Target, a bacterial outer membrane lipoprotein BamD-like domain-containing protein: MQDSNCAPGIVWQTEPEIALQEARDTHRLSYVFVYRPGCPGCRLMDEGTLRKSPVRQALAHWVCLRLTEHHPFAQARDLFWYPEHLTLDPSGGLLRRHSGYLPADEFIPWLLLAEGDQALRRARYEQATDYFSRVTASYPASGWAPEAVYWLGAASYLATDSAVELHRHWRVLRQRYPDSLWAHKVQADWRMPEVR

Starting design, an 89-residue minibinder: MPYFESEEENESIIEAKEFIRAVLEGFKEGKVSREEAVEYFMKQPDLVKLIAPHLLRKLAKAEDDPEERRSLEDLLELLLEADERERRR

Predicted complex (target, then binder):
Amino acid sequence: MQDSNCAPGIVWQTEPEIALQEARDTHRLSYVFVYRPGCPGCRLMDEGTLRKSPVRQALAHWVCLRLTEHHPFAQARDLFWYPEHLTLDPSGGLLRRHSGYLPADEFIPWLLLAEGDQALRRARYEQATDYFSRVTASYPASGWAPEAVYWLGAASYLATDSAVELHRHWRVLRQRYPDSLWAHKVQADWRMPEVR
Amino acid sequence: MPYFESEEENESIIEAKEFIRAVLEGFKEGKVSREEAVEYFMKQPDLVKLIAPHLLRKLAKAEDDPEERRSLEDLLELLLEADERERRR
């Protein structure tokens, strides 16, 4: 199978100022991969995850920036664990940050969460629900899936102004992912109300 | 049990909305400055921060008084600027 050879290779920027300007000019999100030479997780990203066709396809519309740990951009962010992954909005604002190796089935849903976050912040609530639902539909076993269901509920509420839609999704969260931190979060925010 | 779960989820949302409305009421009454209102929102959990711009947009669109509408729109822009600045750090 030639899956890794079917998608265009990732075009890496190495200068943050140029990458961020391109992101602003083209209204694209940025993925920043910060690595330390000799780091096992960094090699697993370079030789595994980032070579897989589905990952390359997912990144095709992102500005991609690759930096060593020594770059001033990385130094300014107090990174202590490598590889470090950042997603940035088109203005260079942080959307998500994650430390450590991510296999493809964790990396792609992590990118979808960032796209959903950006849609939420832009008040594109229907678009946000599309991104978050793709995680739950295509990556239900991902460690990111419980969080995706949480934000799907929030986005659906904001899109429809309907608490019914929020409750429908948060019920799925508690039922499907009962041991997740996100299911516990919605339970911890609640008390059984007296009948009103 | 749909009723049980609906009530729990409704109260969490109600609490976030009530906090936001309290801050906005203080702002409209002149008891909370524009800058103070933004500080209150920026220190809150992400759910409150995400909901506050939504409510501000709705309130501004519904406001008939042009001066009050402009005041709500200015607050919204300051909040969005503060959020963008925080995320660039």
């Amino acid at each position: 199978m030639q899956d890794s050879n079917c998608a265009p290779g990732i075009v890496w920027q190495t200068e943050p100022e140029i990458a961020l300007q391109e992101a602003r000019d083209t209204h694209r999100l940025s993925y920043v991969f910060v690595y330390r030479p000799g780091c096992p997780g960094c090699r697993l990203m370079d030789e595994g995850t980032l070579r897989k066709s589905p990952v390359r396809q997912a990144l095709a519309h992102w500005v991609c920036l690759r930096l060593t740990e020594h770059h001033p951009f990385a130094q300014a962010r107090d990174l202590f664990w490598y590889p470090e992954h950042l997603t940035l909005d088109p203005s260079g604002g942080l959307l998500r940050r994650h430390s450590g190796y991510l296999p493809a089935d964790e990396f792609i849903p992590w990118l979808l969460l960032a796209e959903g976050d950006q849609a939420l912040r832009r008040a594109r609530y229907e678009q946000a629900t599309d991104y978050f639902s793709r995680v739950t539909a295509s990556y239900p076993a991902s460690g990111w899936a419980p969080e995706a269901v949480y934000w799907l509920g929030a986005a659906s509420y904001l899109a429809t102004d309907s608490a019914v839609e929020l409750h429908r999704h948060w019920r799925v969260l508690r039922q499907r992912y009962p041991d997740s931190l996100w299911a516990h979060k919605v339970q911890a925010d609640w008390r059984m109300p007296e009948v009103r | 049990m749909p009723y049980f779960e609906s009530e729990e989820e409704n109260e969490s949302i109600i609490e976030a909305k009530e906090f936001i409305r309290a801050v906005l009421e203080g702002f409209k009454e002149g008891k909370v400055s524009r800058e103070e209102a933004v500080e209150y929102f920026m220190k809150q959990p992400d759910l409150v921060k995400l909901i506050a711009p939504h409510l501000l947009r709705k309130l501004a669109k519904a406001e008939d008084d042009p001066e009050e509408r402009r005041s709500l729109e200015d607050l919204l822009e300051l909040l969005l600027e503060a959020d963008e600045r925080e995320r660039r750090r």

The site has a largely hydrophobic helical surface, where binder I13, L50 and H54 rest against target W151, Y157, L158 and L166. On one side, the binder's first helix and the following loop reach target H167 and R174. On the other, its fifth helix meets target R121 and the loop from D89 to L94.

All structures and binding outcomes here are computational estimates, and none has been measured. Each round makes replacements in the working design, the best binder so far.

## Round 1: F4 and E9

What do F4L and E9P do? Binder F4, in helix 1, has no lasting target contact. Loop residue E9 hydrogen-bonds to target H167 and forms a salt bridge with R174.

Result: The pair is predicted to improve binding and is carried forward. Neither new residue holds a contact, but the pose shifts and binder I13 gains target W170. That hydrophobic packing may outweigh the lost polar bonds.

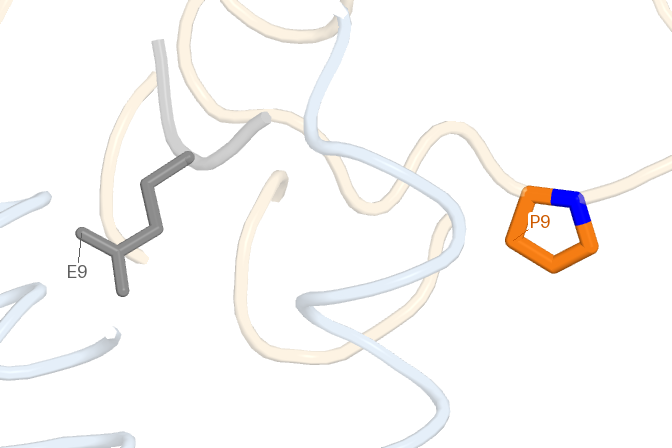
E9P, with the old binder laid onto the new pose, shows the old side chain in gray and the new in orange; target residues, blue elsewhere, are too distant to appear. Each close-up shows one of several predicted models, with close polar atoms joined by dashes; some don't hold up in repeat predictions, and the text doesn't count them.

## Round 2: I13 and R87

How does the binder fare with I13Q and R87S? I13, in helix 2, lies against target Y157, L166 and W170. R87, in helix 5, forms a salt bridge with target D89, touches G93 and R121, and shares a backbone hydrogen bond with L94.

Result: By the model, it is far less likely to bind, and it cannot be placed reliably. A polar amide among hydrophobic groups and a missing salt bridge could both contribute.

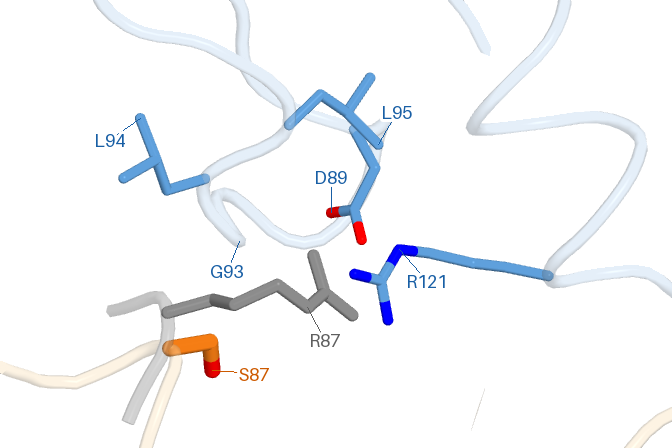
R87S, overlaid on the earlier pose, with target D89, L94 and R121.

## Round 3: R57 and E84

What follows from R57N and E84Q? R57, in helix 4, only grazes target A123, as E84, in helix 5, does target S91.

Result: The variant is far inferior by the score, with an uncertain pose. Both replacements remove a charge, but such faint contacts do not explain the drop.

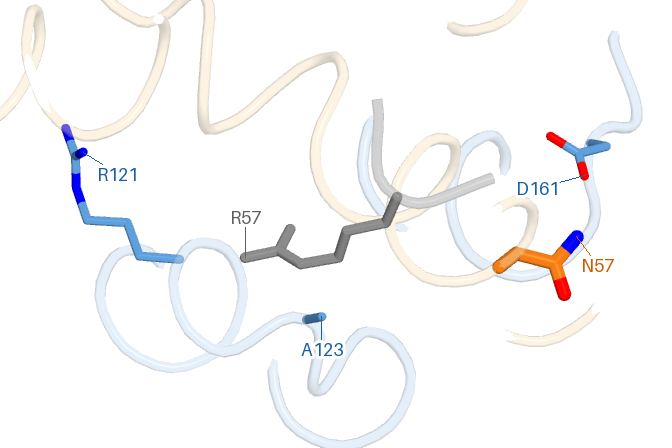
R57N, overlaid on the earlier pose, with target R121, A123 and D161.

## Round 4: D83 and R87

What happens with D83E and R87E, both in helix 5? Binder D83 forms a salt bridge with target R121, and binder R87 with target D89.

Result: Together they are computed to be strongly unfavorable, and no dependable pose emerges. Glutamate at 87 would probably repel target D89, while the longer acid at 83 may fit its partner less well.

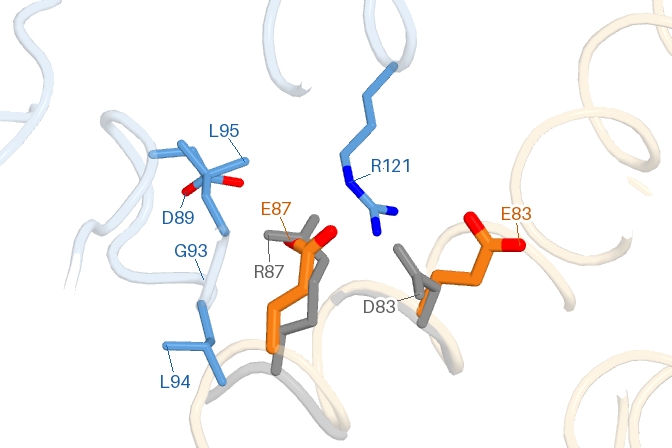
R87E and D83E, overlaid on the earlier pose, with target D89, L94 and R121.

## Round 5: E15 and K17

What is the effect of E15Q and K17S in helix 2? E15 has no regular partner on the target, and K17 just brushes target Y157.

Result: The pair is predicted to impair binding severely, leaving the binder's placement in doubt. The contacts offer no clear reason.

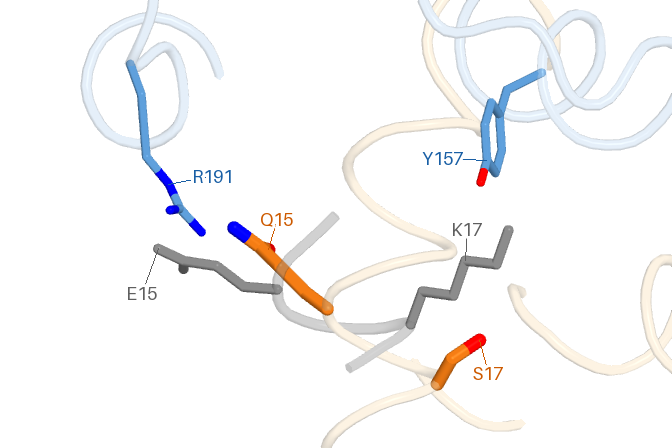
E15Q and K17S, overlaid on the earlier pose, with target Y157 and R191.

## Round 6: L47 and H54

How do L47Q and H54M in helix 4 compare? L47 leans on target W151. H54 hydrogen-bonds to target Y125 and sits against it and L158.

Result: This variant is inferior by the score and has no trustworthy pose. Glutamine probably suits the tryptophan surface less well, and methionine cannot reproduce histidine's hydrogen bond.

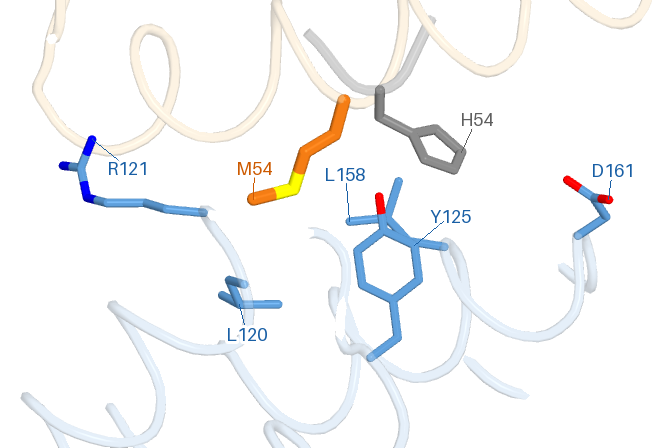
H54M with target Y125, L158 and D161.

## Round 7: N10 and D64

What comes of N10D and D64K? Both positions lie in binder loops, and neither consistently touches the target in the working design.

Result: The binder is much more likely to bind, by the model, and both replacements are kept. D10 rests against target H167 and W170, while K64 has no stable partner. Binder L47, I51 and K58 gain packing with target W170, Y157 and D161, respectively, although I13 loses target L166 and W170. Closer seating of helix 4 may explain the gain, which cannot be assigned to either replacement alone.

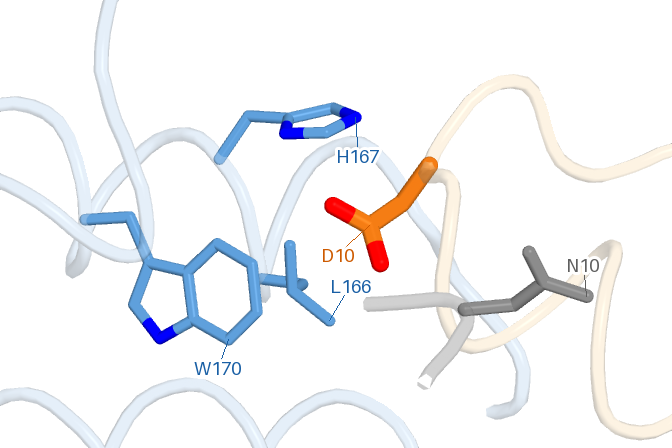
N10D, with the old binder laid onto the new pose, beside target L166, H167 and W170.

## Round 8: R57 and R87

What do R57D and R87K bring? R57 lightly touches target A123 and Y125. R87 pairs with target D89 and lies along G93, L94 and R121.

Result: The combination is computed to be highly unfavorable, and its pose is unresolved. Lysine keeps the charge but lacks arginine's flat, branched hydrogen-bonding group. That difference, or the charge reversal at 57, may be responsible.

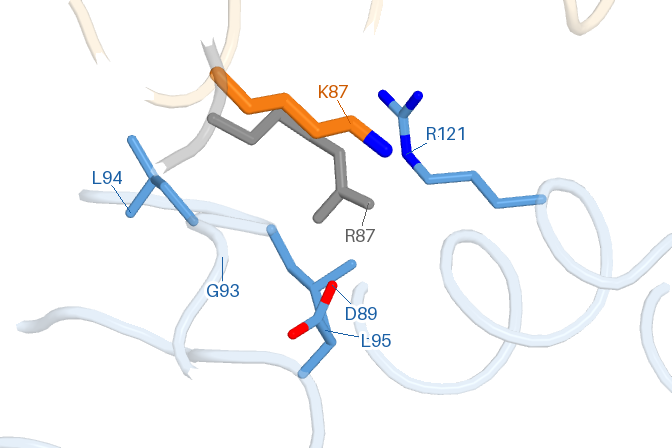
R87K, overlaid on the earlier pose, with target D89, G93 and R121.

## Round 9: I13 and R87

What about I13L with R87Q? I13 now sits against target Y157, and R87 holds its salt bridge to target D89.

Result: By the score, the variant is far inferior, with no reliable placement. Neutral glutamine cannot form the salt bridge, a plausible cause, though leucine's different branching may also matter.

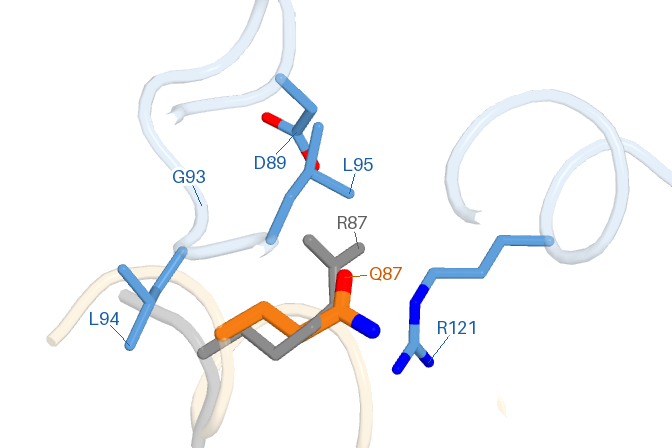
R87Q, overlaid on the earlier pose, with target D89, L94 and R121.

## Round 10: L50 and E84

How do L50P and E84L affect the design? L50, in helix 4, nestles against target L120 and W151. E84 sits near the like charge of target D89.

Result: They are predicted to impair binding greatly, and the pose is uncertain. Proline probably distorts helix 4, which could mask any relief from removing the acid at 84.

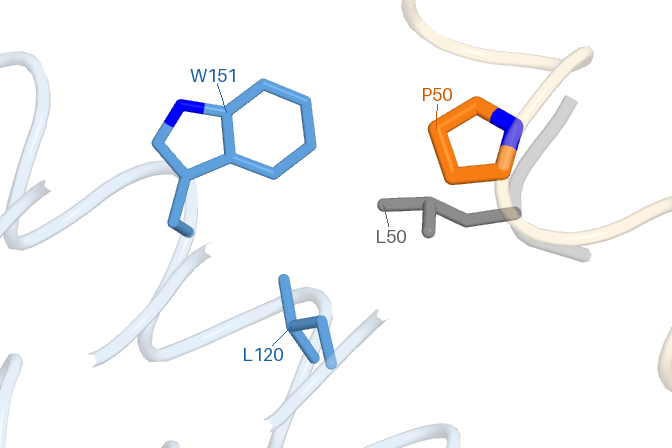
L50P, overlaid on the earlier pose, with target L120 and W151.

## Round 11: S12 and S33

What changes with S12N and S33T? Neither S12, in helix 2, nor S33, in a loop, keeps a contact with the target.

Result: The pair is computed to be favorable and joins the working design. N12 grazes target W170, and T33 has no lasting contact. So light a touch does not clearly account for the gain.

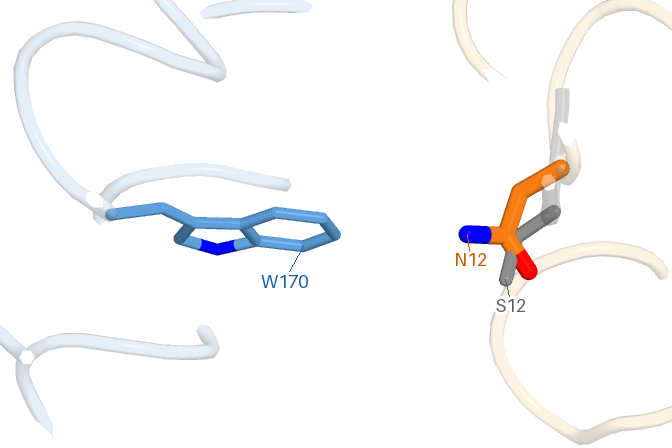
S12N with target W170.

## Round 12: P9 and P53

What happens when P9N and P53A replace two prolines? Loop residue P9 brushes target H167, while P53, in helix 4, has no consistent target partner.

Result: The variant is superior by the score and becomes the working design. N9 makes a backbone hydrogen bond to target H167, and A53 stays out of steady contact. Binder R57 settles against target A123, while L50 loses target W151. The new bond may help, as may a more regular helix 4 with alanine.

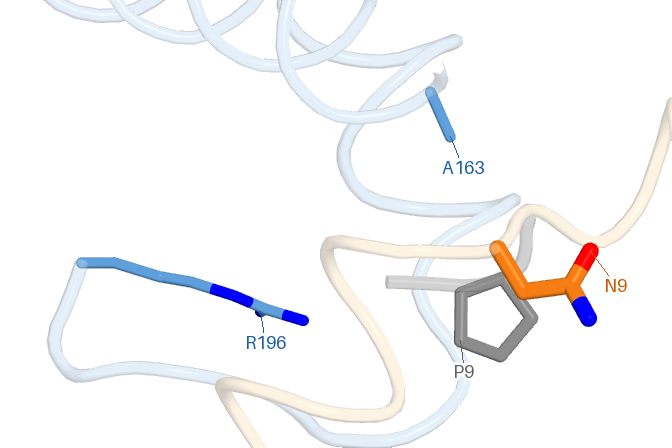
P9N with target A163 and R196.

## Round 13: N9 and I13

How do N9D and I13Y fare? N9 has its backbone bond to target H167, and I13 fits against target Y157 and A163.

Result: The binder is less likely to bind, by the model. D9 only skims target R191, Y13 hardly reaches target Y157, and binder D10 loses its packing with target H167. Tyrosine may be too bulky here, and a second acid may unsettle the loop.

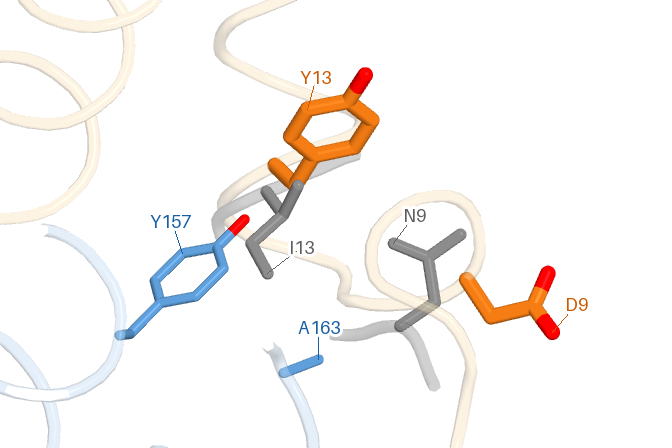
I13Y and N9D with target Y157 and A163.

## Round 14: I51 and E84

What is the outcome of I51L and E84F? I51, in helix 4, presses against target Y157. E84 hydrogen-bonds to target S91, close to the negative D89.

Result: These replacements are computed to be very unfavorable. L51 merely grazes target Y157 and L158, F84 lies on target R121, and the pose shifts. Contacts form with target D189 and W190, and binder D10 takes over from N9 in hydrogen-bonding to target H167. Binder L47 and L50 lose target W151 and L120, respectively, suggesting that helix 4 is seated less well.

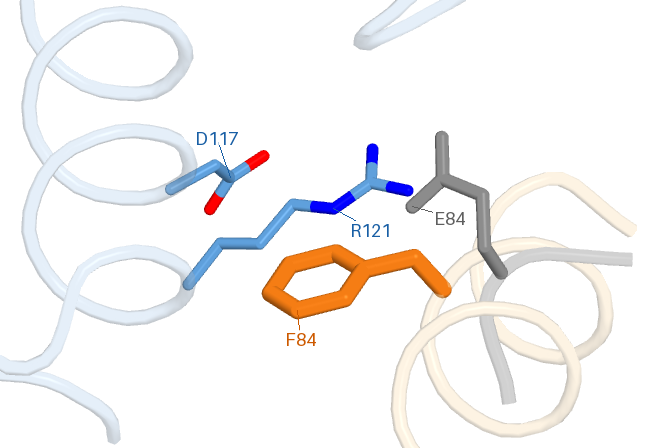
E84F, with the old binder laid onto the new pose, beside target D117 and R121.

## Round 15: E8 and R87

What do E8R and R87Q do together? E8, in helix 1, faintly touches target A163. R87 pairs with target D89, hydrogen-bonds to the L94 backbone and rests on G93 and R121.

Result: They are predicted to impair binding sharply. R8 keeps the faint contact, but Q87 only brushes target L94 and R121. Although binder R88 picks up target G93, losing the network around R87 is the likelier cause.

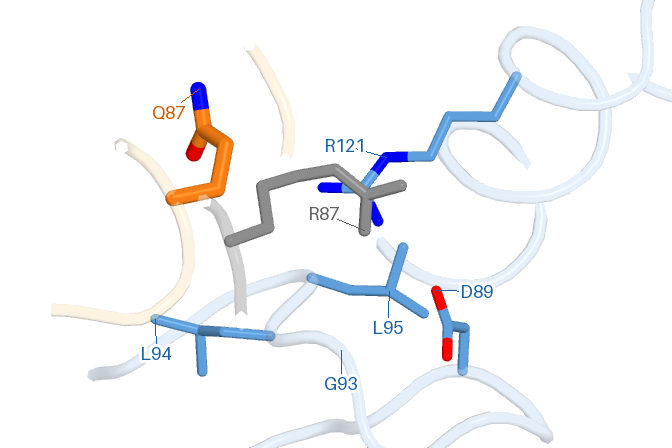
R87Q with target D89, G93, L94 and R121.

## Round 16: I13 and H54

Where do I13V and H54F lead? I13 contacts target Y157 and A163. H54 hydrogen-bonds to target Y125 and D161 and lies against Y125 and L158.

Result: The variant is inferior by the score. V13 keeps only target Y157, and F54 touches target Y125, L158 and D161 without hydrogen bonds. The bond to target H167 passes from binder N9 to D10, and L47 loses target A154. Histidine's polar ring and isoleucine's extra carbon may both be useful.

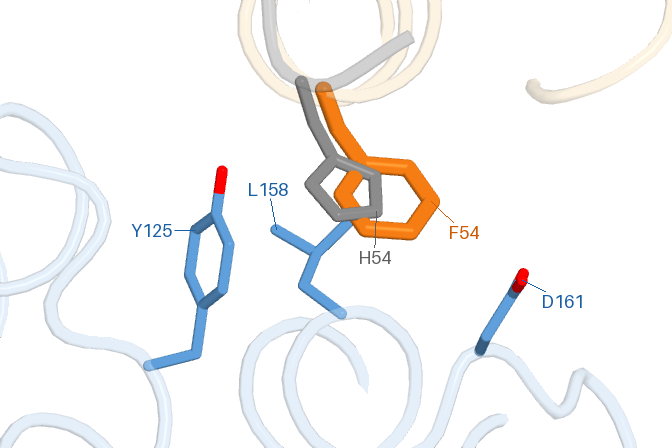
H54F with target Y125, L158 and D161.

## Round 17: D10 and I51

How does the design respond to D10G and I51F? D10 rests against target L166 and H167, and I51 against target Y157.

Result: By the model, it is much less likely to bind. G10 scarcely meets target W190, while F51 contacts target Y157 and L158. The pose moves, and binder N9, I13 and L47 lose their links to target H167, A163 and A154, respectively. Glycine may loosen the loop, and the larger ring may displace helix 4.

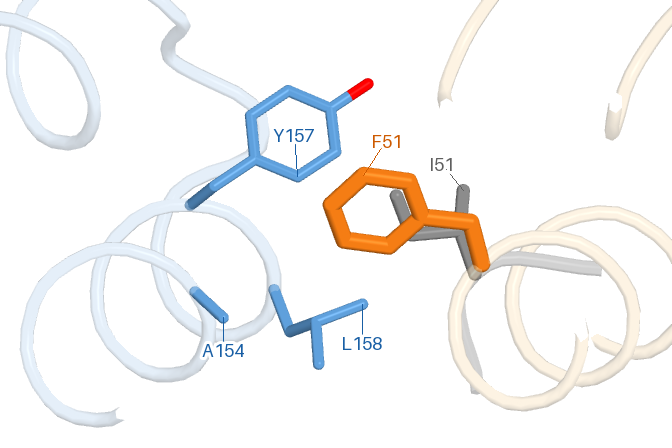
I51F with target A154, Y157 and L158.

## Round 18: E11 and L47

What follows from E11D and L47V? E11, in helix 2, lightly touches target D189. L47 spans target W151, A154 and W170.

Result: The pair is computed to be unfavorable. Binder D11 and D10 gain hydrogen bonds to target W190 and H167, respectively, but V47 reaches only target W151, and binder D83 loses its salt bridge to target R121. The shorter reach at 47 and the lost bridge probably outweigh the new bonds.

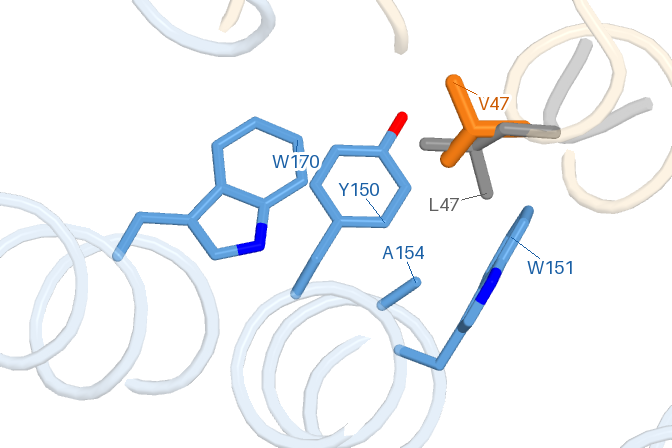
L47V with target Y150, W151, A154 and W170.

## What the target wants

The best design overall comes from round 12 and is far superior to the start by the score. Relative to the starting sequence, it carries F4L, E9N, N10D, S12N, S33T, P53A and D64K.

Final design: MPYLESEENDENIIEAKEFIRAVLEGFKEGKVTREEAVEYFMKQPDLVKLIAAHLLRKLAKAEKDPEERRSLEDLLELLLEADERERRR

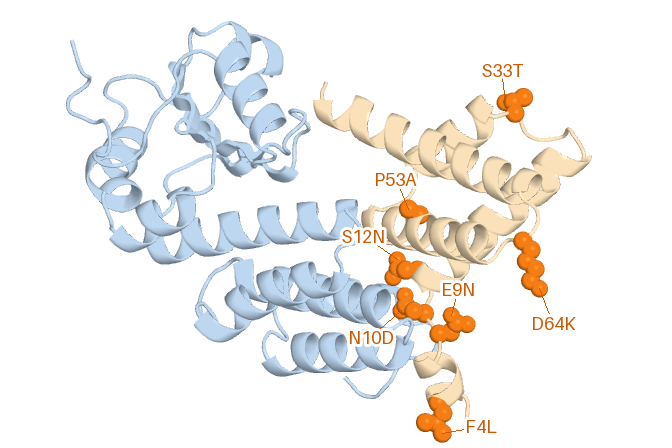
The final complex, with the target in pale blue, the binder in pale orange and side chains that differ from the start as orange spheres.

On the target's helical surface, the predictions favor medium-sized aliphatic side chains: binder I13 and I51 against target Y157, L47 across target W151, A154 and W170, and L50 by target L120. Histidine suits binder position 54, where it combines packing with hydrogen bonds to target Y125 and D161.

At the polar edges, they favor arginine at 87, facing target D89 and the L94 backbone, with salt bridges from binder D83 to target R121 and from binder K58 to target D161. Near target H167, they favor asparagine at 9 and aspartate at 10. Helix 1 adds support, with Y3 and S6 on target W190 and E7 bonded to target V164 and R171.

The predictions disfavor variants that replace R87, even with lysine, alter the shape or polarity of I13, L47 or I51, remove the hydrogen bonding of H54, or put proline at 50. Variants that replace R57 or E84, or E15 and K17 together, also fare poorly despite modest or absent contacts. Because every replacement comes paired with another, these preferences for single positions remain inferences.